# Minibinder design against the Pannonibacter signal recognition particle

Target sequence: MRLFRVCLIVAGAMTAGAGAHAQGALDSMRKAQQLADVLGSEAACGLTYDQEAISAYIDKAIPADDMSFTSNLNMFVSATEFQLQGMSTSAKTAHCTQVRRVAKSFGFLKG

Starting binder sequence: SDSDAETALILLELKRLKRIIRQIIKPLKARFKGSNDGSPGSQAEQLVKQFERLLKQLEALEEELS

This is the structural model for those sequences.
Amino acid sequence: MRLFRVCLIVAGAMTAGAGAHAQGALDSMRKAQQLADVLGSEAACGLTYDQEAISAYIDKAIPADDMSFTSNLNMFVSATEFQLQGMSTSAKTAHCTQVRRVAKSFGFLKG
Amino acid sequence: SDSDAETALILLELKRLKRIIRQIIKPLKARFKGSNDGSPGSQAEQLVKQFERLLKQLEALEEELS
């Protein structure tokens, strides 16, 4: 009876650990992609972000031991910048209007 | 149960991210594929290679969970 309870606990922890690992890696990539949509639009939309606000957001949202986040972020930022180069003027205007709203809600815009 | 529901959510997020990455790759490939002027590998080509590696990582993760 005692060994059976210990085995069940260990098995449950192993199953949750595998799912947690996969979720952690995916979560880091998703956050990098979402943030990159906003950060990669800064130059093309004529915006100027508060760099300390960006740093504070990352410190709060991304685990300190996530070693892949910055690399993934830079990759997605480059993709966003490239996509904006291919947009029509009207598509870029619509995009930048929305980006300005999102950047303001994140606190990246001083004014 | 709870574990199965959690795995299903992770797989759904993987599929969504894979779709986003494929939508990034498509116009990048079209851009440098159409420029057959002999230019060396561009930033677009390097980005495609990086995103294709990321797709392989996501596919391996998806296969592990399936």

All structures and binding effects described here were computed, not measured.

## Trial 1: isoleucine 20 to leucine

The predicted binding call for isoleucine 20 to leucine was no change. On the binder's first helix, Ile20 had only grazed target Gln33, whereas leucine packed against it. Elsewhere, binder Leu47 gained target Ala79 while binder Ile21 lost target Phe76, so the changes may have offset one another. The starting design remained the parent sequence.

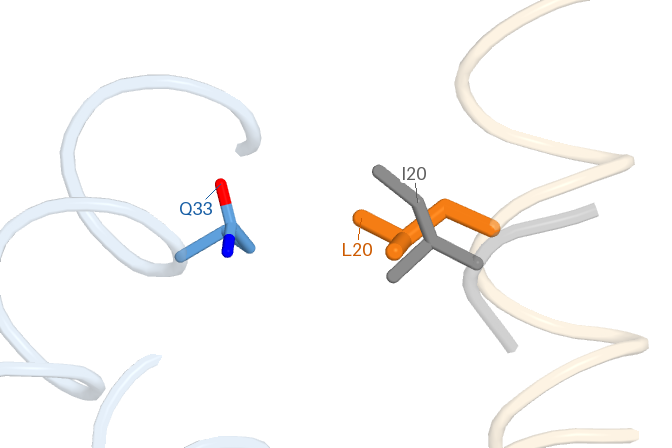
Isoleucine 20 to leucine beside target Gln33, with the old side chain gray, the new one orange and the target blue. Throughout, dashed lines are the polar contacts of just the one model drawn; some don't hold up in repeat predictions, and the text doesn't count them.

## Trial 2: isoleucine 20 to arginine, isoleucine 24 to valine, arginine 31 to isoleucine, leucine 54 to arginine

Following these swaps, the binder was predicted to bind far more weakly, and they were dropped. Binder Arg20 formed a salt bridge with target Asp37, and Ile31 kept the contact with target Phe82. On the second helix, Arg54 exchanged packing on target Phe76 for hydrogen bonds to target Ser71 and Asn72. The shorter Val24 also lost target Phe76 and scarcely reached Ala79. Leaving that aromatic ring less covered may have been costly, but no swap was isolated.

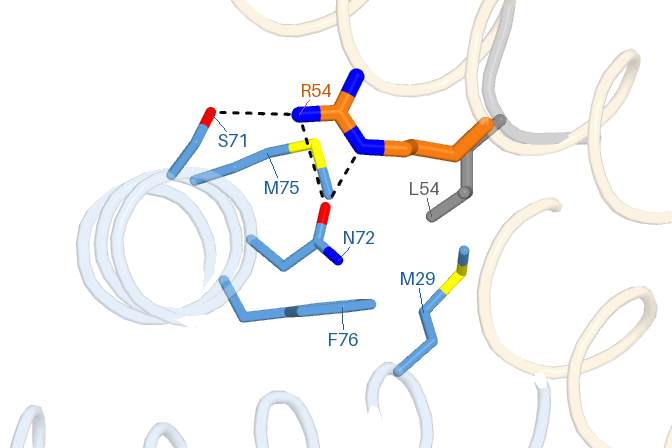
Leucine 54 to arginine, with target Met29, Ser71, Asn72, Met75 and Phe76.

## Trial 3: leucine 17 to methionine

All told, the leucine 17 to methionine variant bound more strongly in the model. On the first helix, Leu17 had rested on target Leu26 and Met29; methionine lay against Met29 and Arg30. Its longer, flexible chain probably fitted well along the carbon stem of the target's arginine while preserving hydrophobic packing. This variant became the parent sequence.

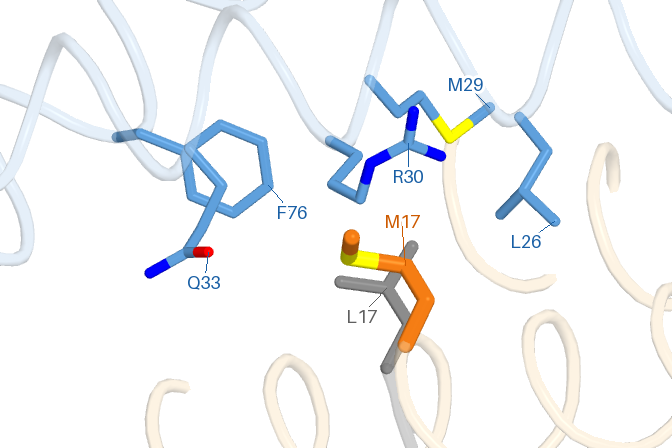
Leucine 17 to methionine, with target Leu26, Met29, Arg30, Gln33 and Phe76.

## Trial 4: alanine 8 to methionine, methionine 17 to tyrosine, isoleucine 21 to tryptophan, leucine 58 to methionine

With these swaps included, the binder was expected to fall far behind the parent sequence, which was kept. Binder Tyr17 held target Arg30 but lost Met29, which Trp21 now reached alongside target Phe76. Binder Ile24 lost both target Phe76 and Ala79. Two bulky rings a helical turn apart may have crowded the interface. Binder position 8 still had no steady contact, and Met58 stayed on target Met29.

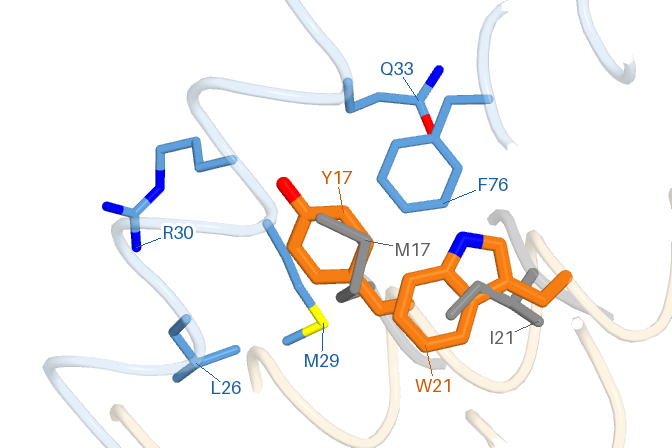
Methionine 17 to tyrosine and isoleucine 21 to tryptophan, with target Met29, Arg30 and Phe76.

## Trial 5: aspartate 4 to asparagine, isoleucine 21 to methionine, leucine 65 to phenylalanine, serine 66 to threonine

When the binder underwent these swaps, its complex was predicted to form much less readily, so none was retained. Binder Met21 still met target Phe76, while Phe65, at the end of the second helix, kept target Ala22 and traded Ala18 for Gly19. Binder positions 4 and 66 made no lasting contact before or after. The unchanged binder Leu54 lost target Met29 and Phe76, suggesting disturbed central packing, though the responsible swap was unclear.

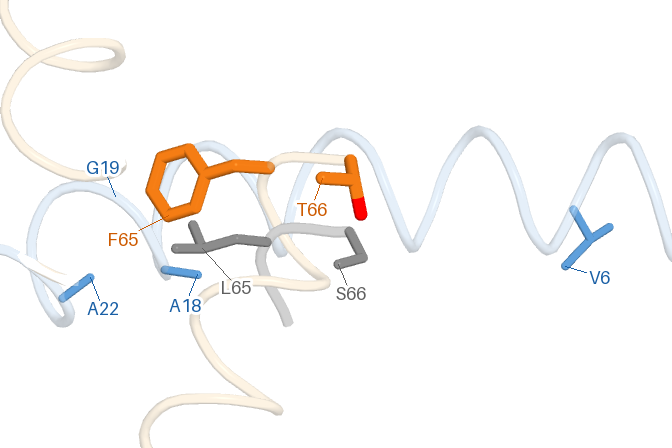
Leucine 65 to phenylalanine and serine 66 to threonine, with target Ala18, Gly19 and Ala22.

## Trial 6: alanine 8 to valine, isoleucine 10 to serine, leucine 58 to histidine, leucine 65 to glutamate

Our calculations indicated that these swaps strongly disfavored complex formation, and they were discarded. The variant could not be placed reliably, so its contacts were unknown. In the parent sequence, Leu58 had packed on target Met29, Leu65 on target Ala18 and Ala22, and Ile10 had brushed the same target helix; Ala8 had no steady partner. Making three hydrophobic side chains polar plausibly removed much of the incentive to bury this surface.

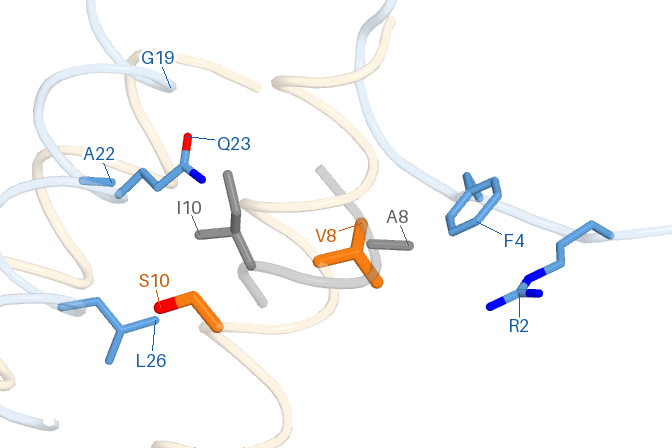
Isoleucine 10 to serine and alanine 8 to valine, overlaid on the earlier pose, with target Gly19, Ala22, Gln23 and Leu26.

## Trial 7: leucine 54 to phenylalanine

The computed binding call for leucine 54 to phenylalanine was a large loss. The ring kept leucine's contacts with target Met29, Met75 and Phe76 and added Asn72, so the contacts alone did not explain the result. Perhaps a broad, rigid ring fitted poorly where the two target helices met. The parent sequence kept Leu54.

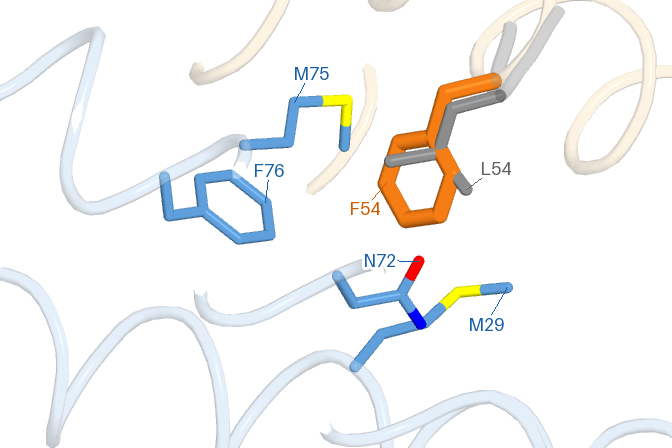
Leucine 54 to phenylalanine, with target Met29, Asn72, Met75 and Phe76.

## Trial 8: glutamate 13 to proline, leucine 47 to serine, leucine 61 to serine, serine 66 to asparagine

Following these swaps, predicted binding was far weaker, and the parent sequence stood. No dependable binding pose emerged. Binder Leu47 had packed on target Ser78 and Phe82, and Leu61 on target Ala22; small, polar serines would cover these poorly. Proline, which lacks a backbone amide hydrogen, may also have disrupted the binder's first helix.

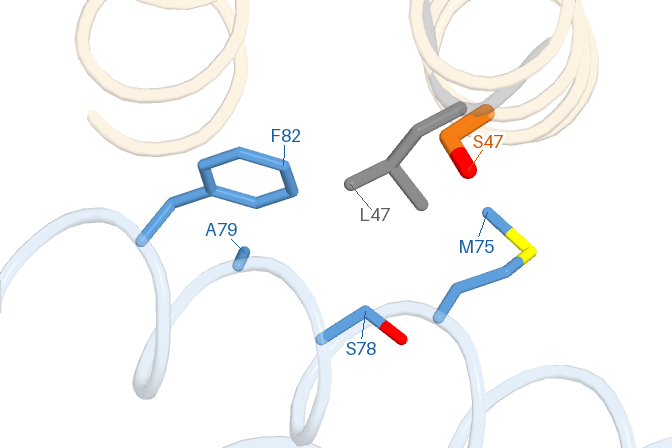
Leucine 47 to serine, overlaid on the earlier pose, with target Met75, Ser78, Ala79 and Phe82.

## Trial 9: glutamine 43 to lysine

All told, the glutamine 43 to lysine variant was predicted to bind about as well as the parent sequence. Both side chains, early in the binder's second helix, only skimmed target Ser78. This peripheral position apparently tolerated a positive charge without profiting from it, and the swap was not adopted.

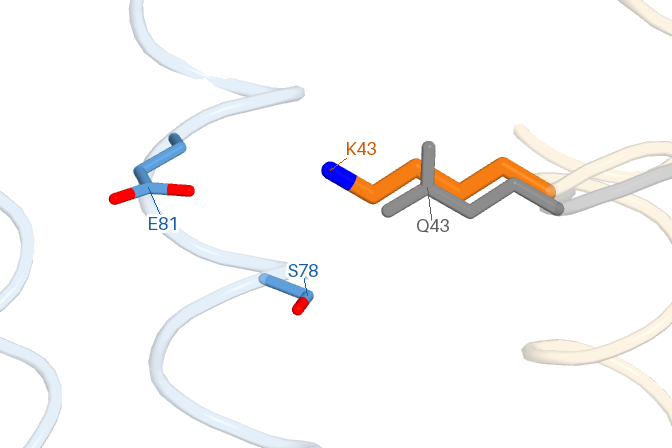
Glutamine 43 to lysine, with target Ser78 and Glu81.

## Trial 10: glutamate 13 to tyrosine

With glutamate 13 to tyrosine included, the binder was expected to underperform the parent sequence, so glutamate stayed. Either side chain made only glancing contact with target Leu26, which left the loss unexplained. However, binder Glu13 had formed a salt bridge with target Arg30 in the starting design, so removing a negative charge near that arginine may have mattered.

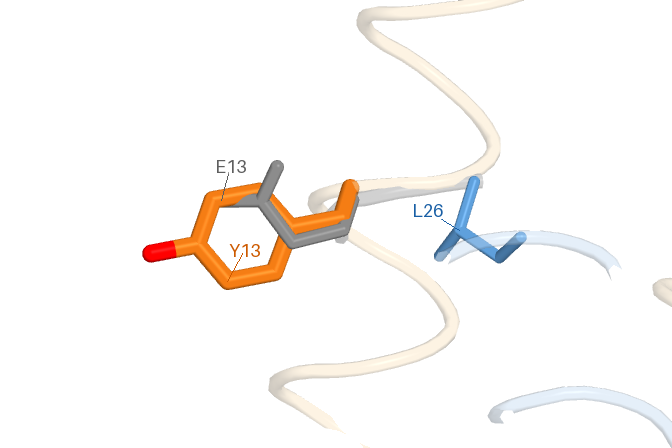
Glutamate 13 to tyrosine, beside target Leu26.

## Trial 11: isoleucine 20 to leucine, isoleucine 21 to tyrosine, leucine 61 to glutamate, glutamate 64 to isoleucine

Once the binder underwent these swaps, its modelled complex formed far less readily, and they were set aside. Binder Glu61 stayed on target Ala22 and gained a hydrogen bond to target His21, while Leu20 and Ile64 contributed little contact. Binder Tyr21 still packed on target Phe76, but binder Met17 lost target Met29 and Arg30, and binder Ile24 lost Phe76. As in trial 4, a ring at position 21 may have displaced its neighbors.

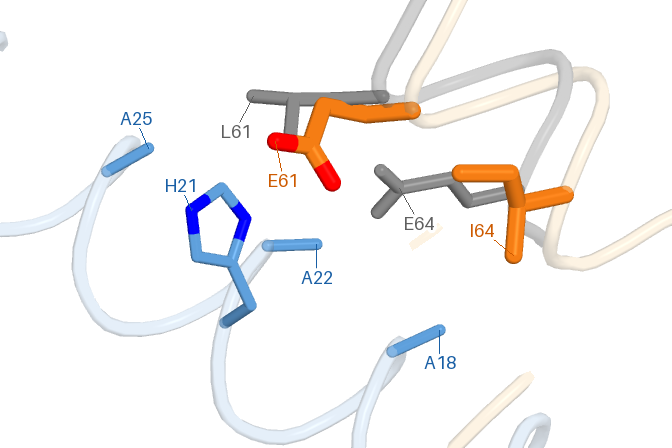
Leucine 61 to glutamate and glutamate 64 to isoleucine, with target Ala18, His21, Ala22 and Ala25.

## Trial 12: aspartate 4 to glutamate, glutamate 13 to aspartate, leucine 14 to glutamine, leucine 65 to phenylalanine

Our calculations indicated that these swaps disfavored complex formation, so the parent sequence was unchanged. Binder Asp13 packed on target Leu26 and made a salt bridge with target Arg30, while Glu4 found no steady partner. Binder Gln14 kept target Leu26, but placed a polar amide against a hydrophobic side chain. Binder Phe65 retained target Ala22 and again lost Ala18. Either of these last two changes could have outweighed the salt bridge.

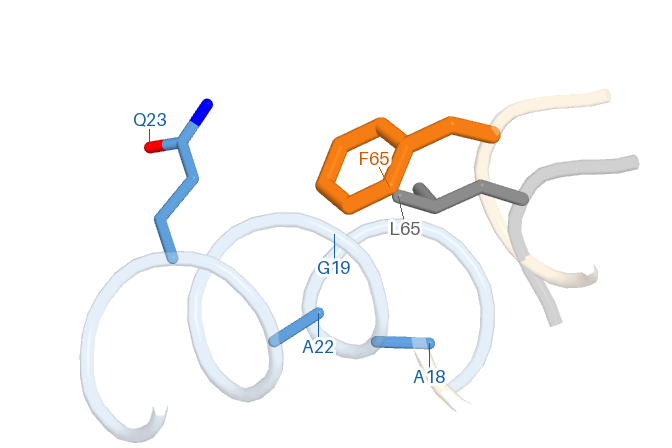
Leucine 65 to phenylalanine, with target Ala18, Gly19, Ala22 and Gln23.

## Trial 13: glutamate 13 to arginine, isoleucine 21 to lysine, leucine 28 to aspartate, glutamate 64 to lysine

The predicted binding call for these swaps was a large loss, and they went no further. The model found no trustworthy arrangement for the complex. Binder Ile21 and Leu28 had covered target Phe76 and Phe82, respectively, and burying charges there would probably be costly. Binder Arg13 might also have repelled target Arg30.

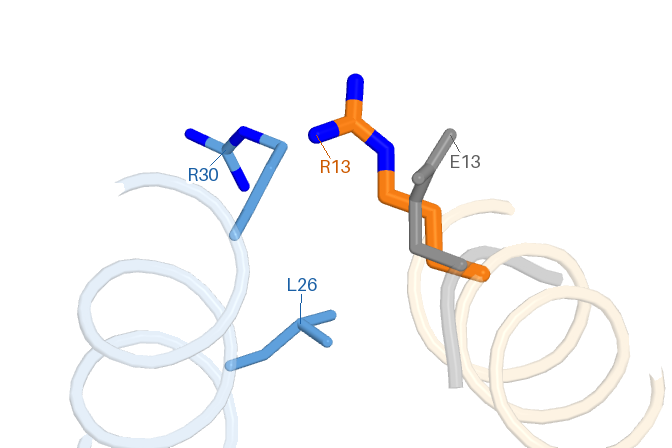
Glutamate 13 to arginine, overlaid on the earlier pose, with target Leu26 and Arg30.

## Trial 14: aspartate 4 to tyrosine, leucine 47 to glutamate, glutamine 50 to aspartate, phenylalanine 51 to tyrosine

Following these swaps, the binder was expected to bind much more weakly, and they were rejected. Its position on the target was uncertain. On the parent sequence's second helix, Leu47 had met target Ser78 and Phe82, Gln50 target Met75, and Phe51 target Met75, Phe76 and Ala79. Two carboxylates and a hydroxyl likely suited this mostly nonpolar patch poorly.

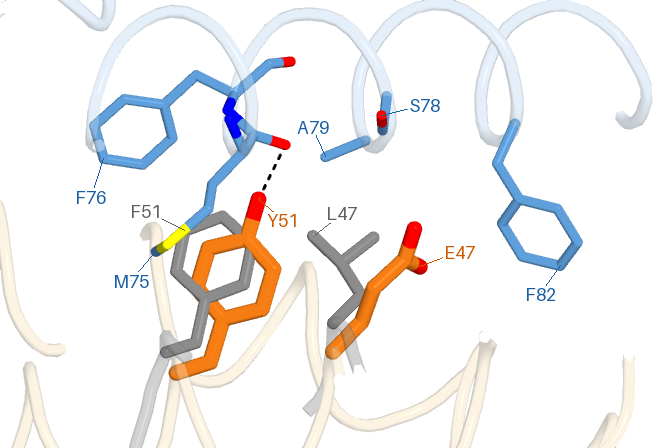
Phenylalanine 51 to tyrosine and leucine 47 to glutamate, with target Met75, Phe76, Ser78, Ala79 and Phe82.

## Trial 15: proline 27 to serine

All told, the proline 27 to serine variant bound no differently in the model. On the first helix, Pro27 had made no steady target contact, and serine only brushed target Gln83. Binder Ile20 also settled against target Gln33. These peripheral additions apparently mattered little, and the parent sequence kept its proline.

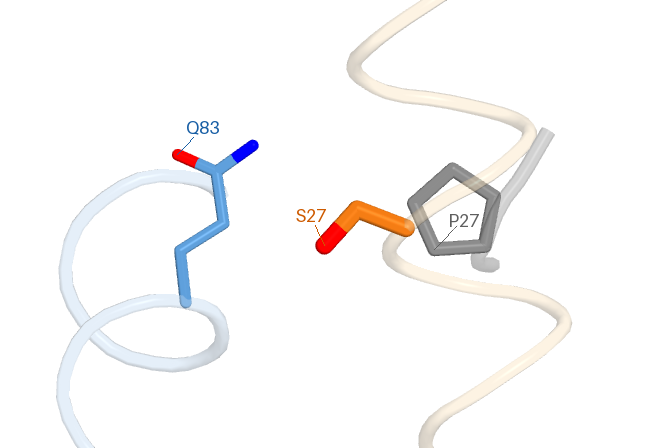
Proline 27 to serine, beside target Gln83.

## Trial 16: aspartate 4 to methionine, methionine 17 to glutamate, arginine 31 to isoleucine, phenylalanine 51 to valine

With these swaps included, the binder was predicted to trail the parent sequence badly, so they were dropped. Binder Glu17 hydrogen-bonded to target Gln33, but set a charge against target Leu26 and Met29. Binder Ile31 kept target Phe82 while losing arginine's hydrogen bond to target Gln85. The small Val51 held target Met75 but lost Phe76 and Ala79, and Met4 made no lasting contact. A buried charge and thinner packing were both plausible causes.

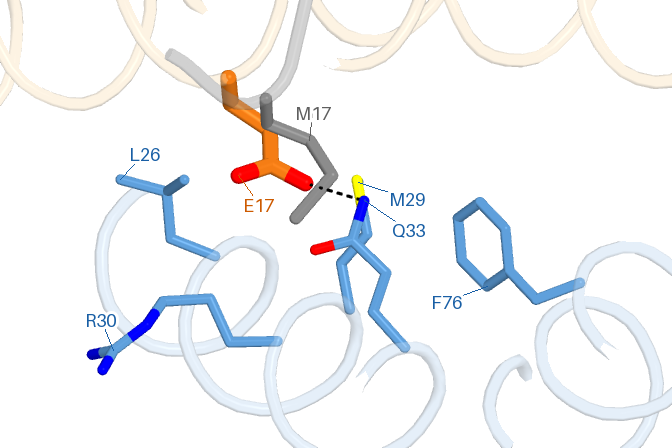
Methionine 17 to glutamate, with target Leu26, Met29, Arg30, Gln33 and Phe76.

## Trial 17: isoleucine 20 to arginine, alanine 44 to leucine, leucine 54 to arginine, leucine 61 to tyrosine

When the binder underwent these swaps, its complex was predicted to form more readily, and the variant became the parent sequence. Binder Leu44 packed on target Phe82, which alanine had hardly reached. Tyr61 extended leucine's contact with target Ala22 to His21 and Ala25. Arg54 gave up target Phe76 but kept Met29 and Met75 and hydrogen-bonded to Ser71 and Asn72, while Arg20 only grazed target Gln33.

Both arginines had also appeared in trial 2, so their presence alone did not ensure a gain. Here they came with fuller packing at both ends of the second helix, and binder Ile24 and Arg31 were intact. No single swap could be credited.

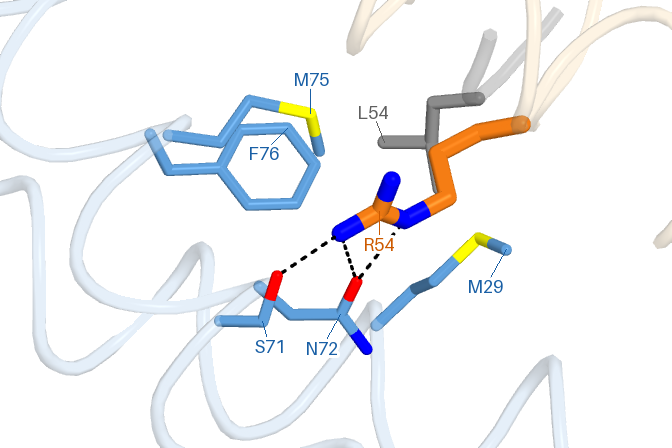
Leucine 54 to arginine, with target Met29, Ser71, Asn72, Met75 and Phe76.

## The final design

The best design combined Met17 from trial 3 with Arg20, Leu44, Arg54 and Tyr61 from trial 17. It was predicted to bind far better than the starting design, with a confidently modelled interface.

Final sequence: SDSDAETALILLELKRMKRRIRQIIKPLKARFKGSNDGSPGSQLEQLVKQFERRLKQLEAYEEELS

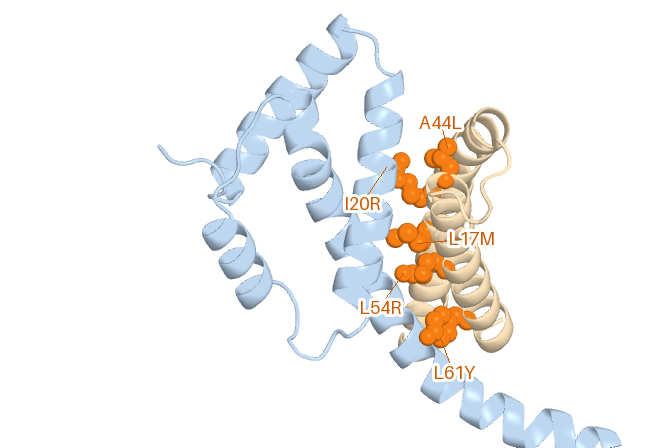
The whole final complex, with the target pale blue, the binder pale orange and side chains that differ from the start as orange spheres.

## What this target wants from a binder

The predictions favored hydrophobic coverage of two target helices. Binder Leu14, Met17 and Leu58 covered the patch around target Leu26 and Met29, where flexible methionine was preferred to leucine at position 17. Binder Ile24 and Phe51 met target Phe76, while Leu28, Leu44 and Leu47 surrounded target Phe82. Binder Ile10, Tyr61 and Leu65 lay against the small target residues from Ala18 to Ala25.

Polar groups appeared best suited to sites with a partner: binder Glu13 with target Arg30, binder Arg31 with target Gln85 and the Phe82 backbone, and binder Arg54 with target Ser71 and Asn72.

The predictions argued against phenylalanine at binder position 54 and tyrosine at 13. Less certainly, because the swaps came in groups, they disfavored rings at 17, 21 and 65, smaller side chains at 24 and 51, and polar or charged replacements on the hydrophobic face that left nonpolar target surface poorly covered.